Biochemist: The target is an SRPBCC family protein from Levilactobacillus brevis: MTDQKLFINTVLIPADATRVHATLTNPQNLLKWVPEITAVDPETNVFVITRTRAAINQHEVLTVTSNATTVTYTSREGRLPYQLVFTIVGQASQTLLQETLFVPRNTGLPLTLLSPIAKHALKQNLEMLAILLRRPAMPD

The starting binder is a nanobody: QLQLVESGGGLVQAGGSLRLSCTASGSAMEMGWFRQGPGKEREFVAVIPFDTDGTYYVDSVKGRFTISRDNAKNTLYLQMNSLKSEDTAVYYCAAIHVDTPTFDYWGKGTRVTVSS

A model of the two together, with the target as the first chain:
Amino acid sequence: MTDQKLFINTVLIPADATRVHATLTNPQNLLKWVPEITAVDPETNVFVITRTRAAINQHEVLTVTSNATTVTYTSREGRLPYQLVFTIVGQASQTLLQETLFVPRNTGLPLTLLSPIAKHALKQNLEMLAILLRRPAMPD
Amino acid sequence: QLQLVESGGGLVQAGGSLRLSCTASGSAMEMGWFRQGPGKEREFVAVIPFDTDGTYYVDSVKGRFTISRDNAKNTLYLQMNSLKSEDTAVYYCAAIHVDTPTFDYWGKGTRVTVSS
Repeated sequence: MTDQKLFINTVLIPADATRVHATLTNPQNLLKWVPEITAVDPETNVFVITRTRAAINQHEVLTVTSNATTVTYTSREGRLPYQLVFTIVGQASQTLLQETLFVPRNTGLPLTLLSPIAKHALKQNLEMLAILLRRPAMPD
Repeated sequence: QLQLVESGGGLVQAGGSLRLSCTASGSAMEMGWFRQGPGKEREFVAVIPFDTDGTYYVDSVKGRFTISRDNAKNTLYLQMNSLKSEDTAVYYCAAIHVDTPTFDYWGKGTRVTVSS
């Protein structure tokens, strides 16, 4: 295993696990809660993600896999390939969601400096997800 | 392999208090308490992330339960005050190991019975 765990973020979402899982398995929803993403373009079996110019990965290719308790985003073709694993611990009206970031070893990037910045930014995005899911489900 | 050993369960009257402990045999990134009541699904009770000041509680225990962690002793605590009959459950310590993305390590559980 060449990837390393960089950090874990946790958020409590006021929605059941089914709704959280469904939201995460559809990367088009990233446009609703990840402000730096400006486009999500579906291709055969992947999604092409465009981010603002300030992002490390201005362009990347995302694959989504899941099981009952996890949703995994696997990103390639950007400056920093990564795996983002969402762990879903659900209850009737609340979900404890954990977000774990894995990156390759020897990335050529200053991970000691970048890790706390990325951790904070991704945590803010999770808080936006919690706000999005506080509202009743909307048909898309 | 990460091993988790709970202690501190028992029989207590409603309104009483108990303190649960969980000792881990290795490094864990996240730890938490879960419970399973009679005829119910397992639910999270409280989670404390390793490297943040946030703690998370299920709504039914907020203000009554306090989770804490002593990293030097690899020990997780749950202080349970103002106990109610609905708190009756087997309480499990759970952890995410450095090599796993989920709560994959679980203790055998400690039973808490709250009598009226």

Numbering runs sequentially along each chain, not by an antibody scheme. Where do the two meet?

Structural biologist: Mainly on the target's strands, which offer nonpolar I8, L12, V89, L96 and F102 among polar K5, T10, T87, Q91, Q94 and Q98. The target's helical K119 and K123 add positive charge. All structures and binding effects here are computed predictions, not experimental findings.

Biochemist: Trial 1 changes the starting binder by T102->L. What is the predicted verdict: tighter, looser or the same?

Structural biologist: Much looser. Binder T102 rests against target T87, and with leucine no reliable binding arrangement emerges. A larger, wholly nonpolar side chain may suit this polar neighbor poorly. The start remains the current lead.

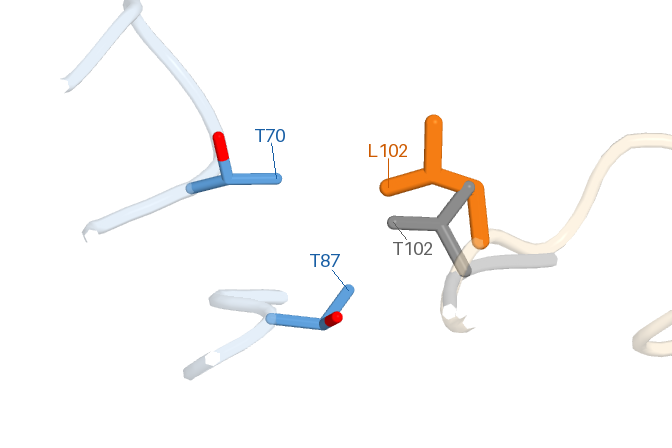
Binder T102->L near target T70 and T87, with the old side chain gray, the new one orange and target residues blue. Only one of the repeated predictions is pictured each time, with dashes for its possible hydrogen bonds; the description keeps to bonds found in a majority of the models.

Biochemist: In trial 2, do P49->S and H97->G together strengthen binding?

Structural biologist: Yes, predicted binding is far stronger, and this becomes the current lead. Binder P49 only grazes target T10, and serine has no lasting contact. Binder position 97 hydrogen-bonds through its backbone to target K5 before and after. Added flexibility may help the loops settle, but the contacts don't explain the gain, and neither change can be credited alone.

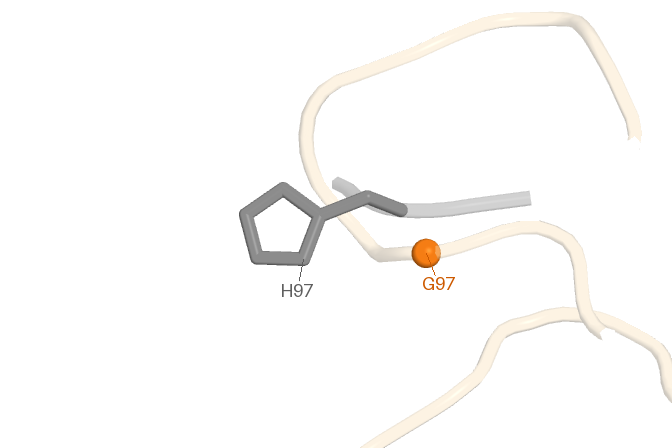
Close-up of the binder's H97->G change.

Biochemist: I'm curious whether Y56->R, in trial 3, holds the target more firmly than that new lead.

Structural biologist: No, far less firmly in the prediction. Binder Y56 lies against target T10 and L96, and hydrogen-bonds to the T10 backbone and to K123. Arginine yields no dependable complex, perhaps because it removes the ring and brings positive charge near that lysine.

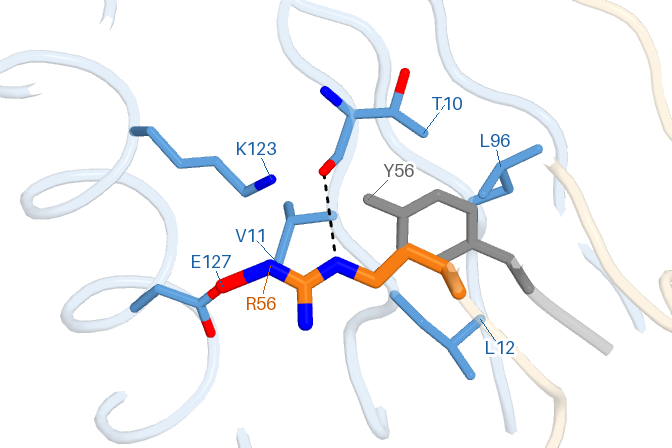
Binder Y56->R with target T10, L96, K123 and E127.

Biochemist: Your verdict on trial 4, E30->Y?

Structural biologist: Much looser, as modelled. Binder E30 touches target I8 and hydrogen-bonds to target T10 and Q98. The tyrosine variant cannot be placed with confidence; its bulky ring probably cannot reproduce the carboxylate's bonding geometry.

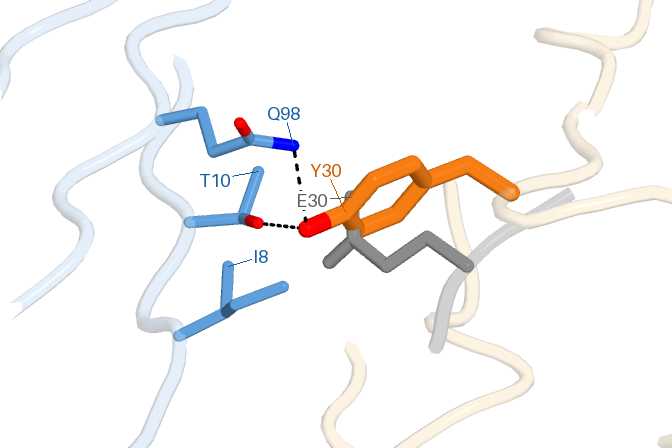
Binder E30->Y with target I8, T10 and Q98.

Biochemist: Does trial 5, D51->K with F103->W, strengthen binding?

Structural biologist: No, computed binding gets far weaker. Binder D51 forms a salt bridge with target K119, while binder F103 brushes target V89, L96 and Q98. The variant has no convincing fit. Charge repulsion from lysine or crowding by tryptophan could be responsible, and this trial cannot separate them.

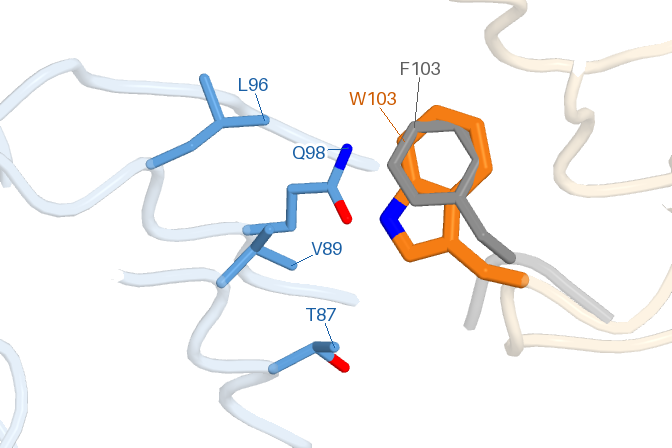
Binder F103->W, overlaid on the earlier design's pose, with target T87, V89, L96 and Q98.

Biochemist: Is the target held more firmly with P101->F in trial 6?

Structural biologist: No, the predicted hold is far weaker. Binder P101 nestles against target V85, T100 and F102, with a backbone hydrogen bond to target T87. Phenylalanine leaves the binding mode unresolved. Proline's compact ring probably both shapes the loop and fits this patch.

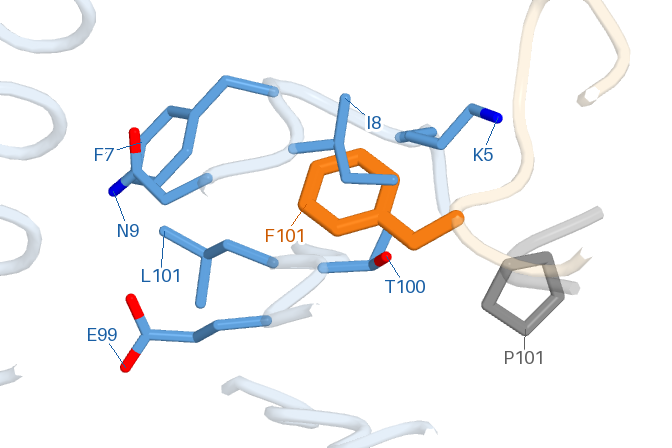
Binder P101->F, overlaid on the earlier design's pose, with target residues including K5, F7, I8 and T100.

Biochemist: Trial 7 is the binder's T100->P. Tighter, looser or the same?

Structural biologist: Much looser, by prediction. Binder T100 makes a backbone hydrogen bond to target K5, and the variant finds no clear placement. Proline lacks an amide hydrogen and restricts the backbone, either of which could disrupt that pairing.

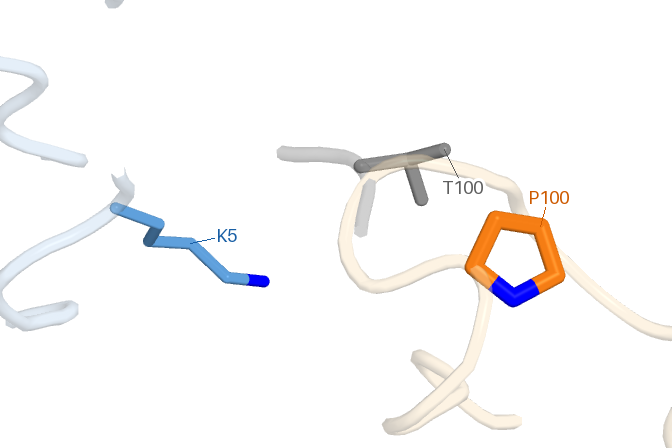
Binder T100->P, overlaid on the earlier design's pose, with target K5.

Biochemist: Does D51->L strengthen binding in trial 8?

Structural biologist: No, it is expected to be far weaker. Leucine cannot replace binder D51's salt bridge to target K119, and no trustworthy complex results. With this position changed alone, the case for its negative charge is stronger.

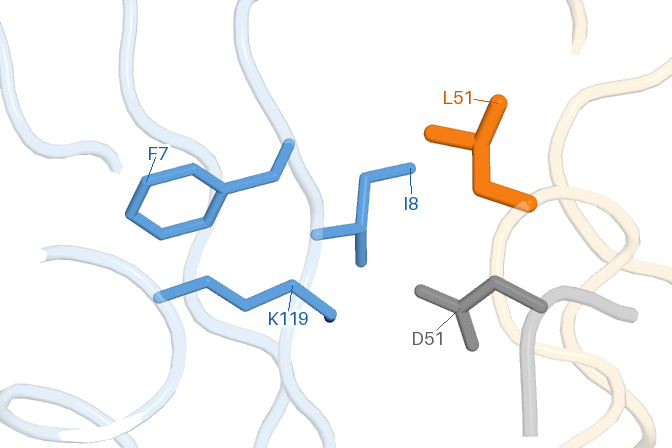
Binder D51->L with target F7, I8 and K119.

Biochemist: I wonder whether Y56->H, in trial 9, grips more firmly than the current lead.

Structural biologist: No, less firmly, as computed. Histidine still lies against target T10 and L96, but loses tyrosine's hydrogen bonds to the target's T10 backbone and K123. An aromatic ring seems to preserve the packing, while the shorter side chain probably cannot reach those partners.

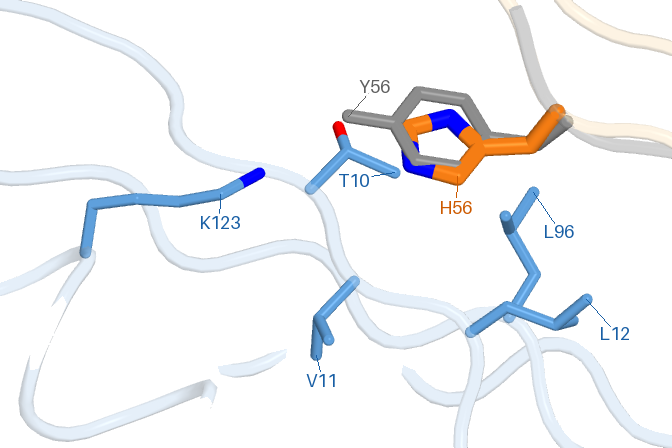
Binder Y56->H with target T10, L96 and K123.

Biochemist: What is the verdict on trial 10, M29->I plus Y56->T?

Structural biologist: Predicted binding is much looser. Binder M29 leans on target K5 and I8, and the variant has no well-defined position. Branched isoleucine may fit worse than flexible methionine, and threonine lacks binder Y56's ring and reach, but their separate effects are unknown.

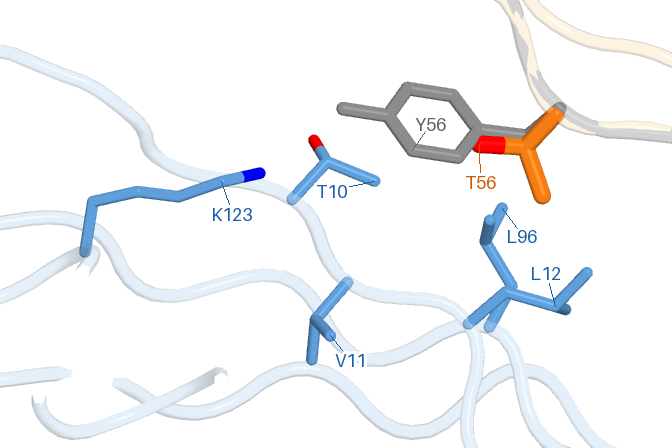
Binder Y56->T, overlaid on the earlier design's pose, with target T10, L96 and K123.

Biochemist: Does trial 11, F103->M, strengthen binding?

Structural biologist: No, modelled binding gets far weaker. Binder F103 only skims target V89, L96 and Q98, yet methionine gives no reliable arrangement. Such light contacts don't explain the loss; the ring may support the binder's own loop.

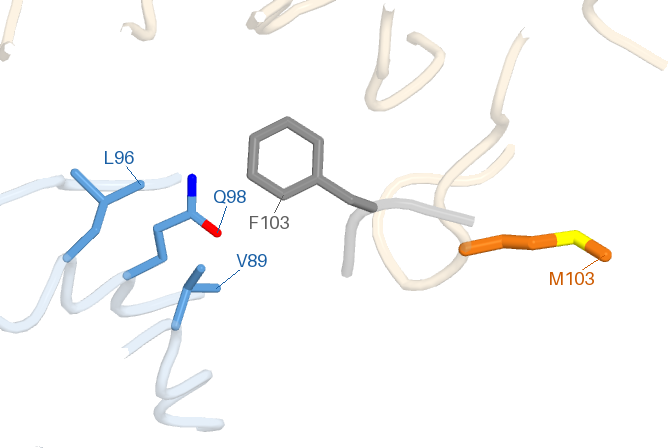
Binder F103->M, overlaid on the earlier design's pose, with target V89, L96 and Q98.

Biochemist: Would Y56->L, in trial 12, leave the target more firmly bound?

Structural biologist: No, far less firmly, the prediction says. No credible complex forms. Leucine is hydrophobic, but offers neither a flat ring for target T10 and L96 nor a hydroxyl for hydrogen bonding, so greasiness alone appears insufficient.

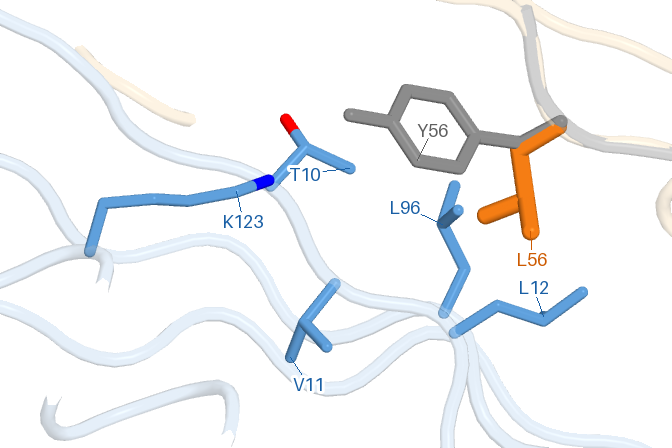
Binder Y56->L, overlaid on the earlier design's pose, with target T10, L96 and K123.

Biochemist: Tighter, looser or the same for T102->H in trial 13?

Structural biologist: About the same, as predicted, so the current lead keeps threonine. Histidine trades threonine's packing against target T87 for glancing contact with target T70 and T87. Since histidine is tolerated and leucine is not, polarity or shape may matter more than size.

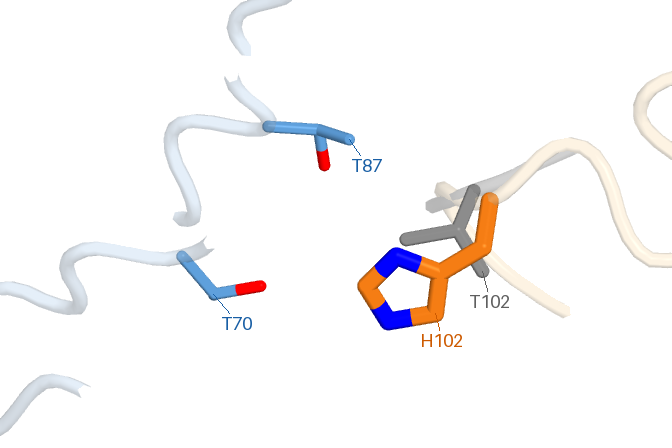
Binder T102->H with target T70 and T87.

Biochemist: Does G97->P strengthen binding in trial 14?

Structural biologist: No, computed binding is far weaker. Binder G97 hydrogen-bonds through its backbone to target K5, whereas the proline variant lacks a settled placement. Histidine also makes that bond, which suggests that proline's constrained backbone is the trouble.

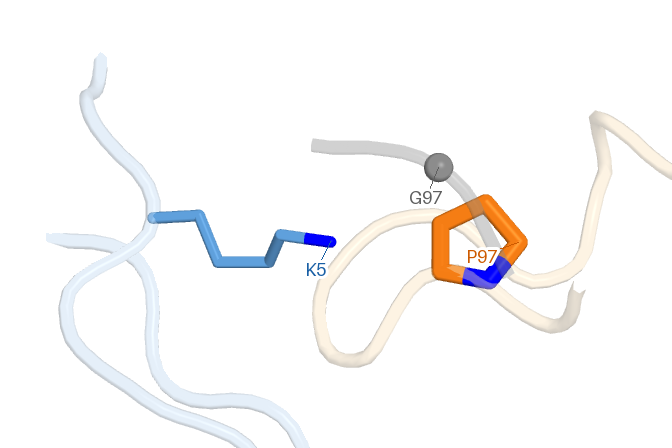
Binder G97->P, overlaid on the earlier design's pose, with target K5.

Biochemist: I'm curious whether trial 15, E30->L with T102->P, gives a firmer hold.

Structural biologist: No, a far weaker one is predicted, with no dependable fit. Leucine cannot make binder E30's hydrogen bonds to target T10 and Q98, and proline may distort the loop beside target T87. Either change could account for it.

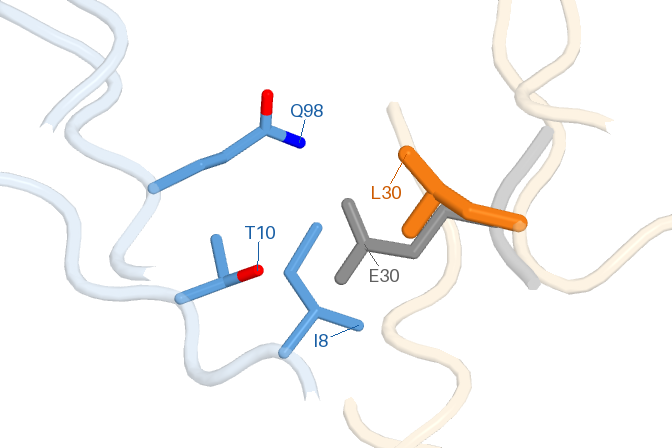
Binder E30->L, overlaid on the earlier design's pose, with target I8, T10 and Q98.

Biochemist: Your verdict on trial 16, G54->D?

Structural biologist: Tighter, as modelled, and it joins P49->S and H97->G in the current lead. Neither glycine nor aspartate touches the target consistently, so contacts don't explain this. Aspartate might steady the binder's loop or complement the site's positive charge.

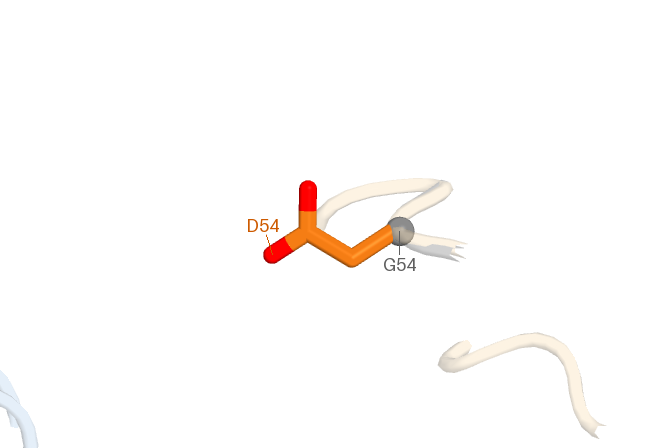
Close-up of the binder's G54->D change.

Biochemist: Does I96->V, in trial 17, strengthen binding over that lead?

Structural biologist: Yes, predicted binding strengthens, and the change is kept. Valine contacts target I8, as isoleucine does. Nearby, binder P101 switches its backbone hydrogen bond from target T87 to target T100, and binder T102 gains a hydrogen bond to target Q98. The smaller side chain may let the loop seat differently.

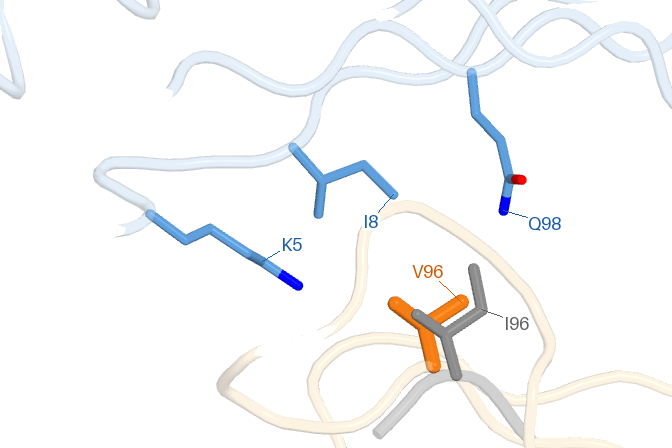
Binder I96->V with target K5, I8 and Q98.

Biochemist: Which design ranks best overall?

Structural biologist: The one carrying P49->S, G54->D, I96->V and H97->G. It is predicted to bind far better than the start, with a confidently modelled interface. Its sequence is: QLQLVESGGGLVQAGGSLRLSCTASGSAMEMGWFRQGPGKEREFVAVISFDTDDTYYVDSVKGRFTISRDNAKNTLYLQMNSLKSEDTAVYYCAAVGVDTPTFDYWGKGTRVTVSS

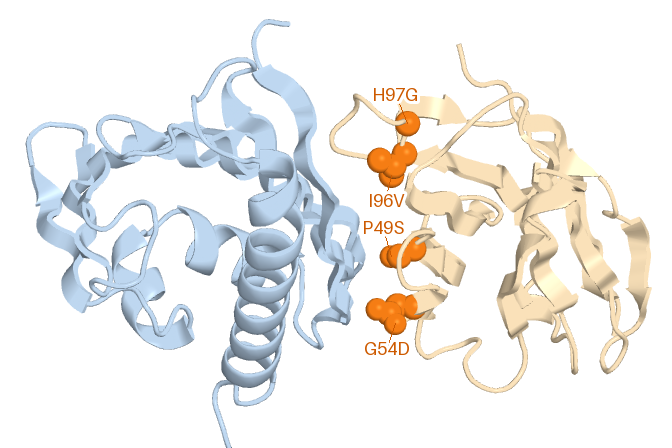
The whole final complex, with the target pale blue, the binder pale orange and side chains that differ from the start as orange spheres.

Biochemist: So what does this target want from a binder?

Structural biologist: The predictions favor precise polar partners amid hydrophobic packing. On the binder, that means tyrosine at 56 for target T10, L96 and K123, glutamate at 30 for target T10 and Q98, and aspartate at 51 for target K119. Binder F34, F44 and V47 cover the target's L12, V89 and L96 patch, while binder E43 and D59 bond to target Q91 and Q94, though no trial varies these.

In the binder's long loop, they favor valine at 96, backbones at 97 and 100 free to bond with target K5, proline at 101, a polar threonine or histidine at 102, and phenylalanine at 103. Binder S49 and G97 are favored as a pair, and D54 helps without steady contact. They argue against proline at binder 97 or 100, leucine at 51 or 102, bulky aromatics at 30 or 101, methionine at 103, and giving up the ring or hydroxyl of Y56.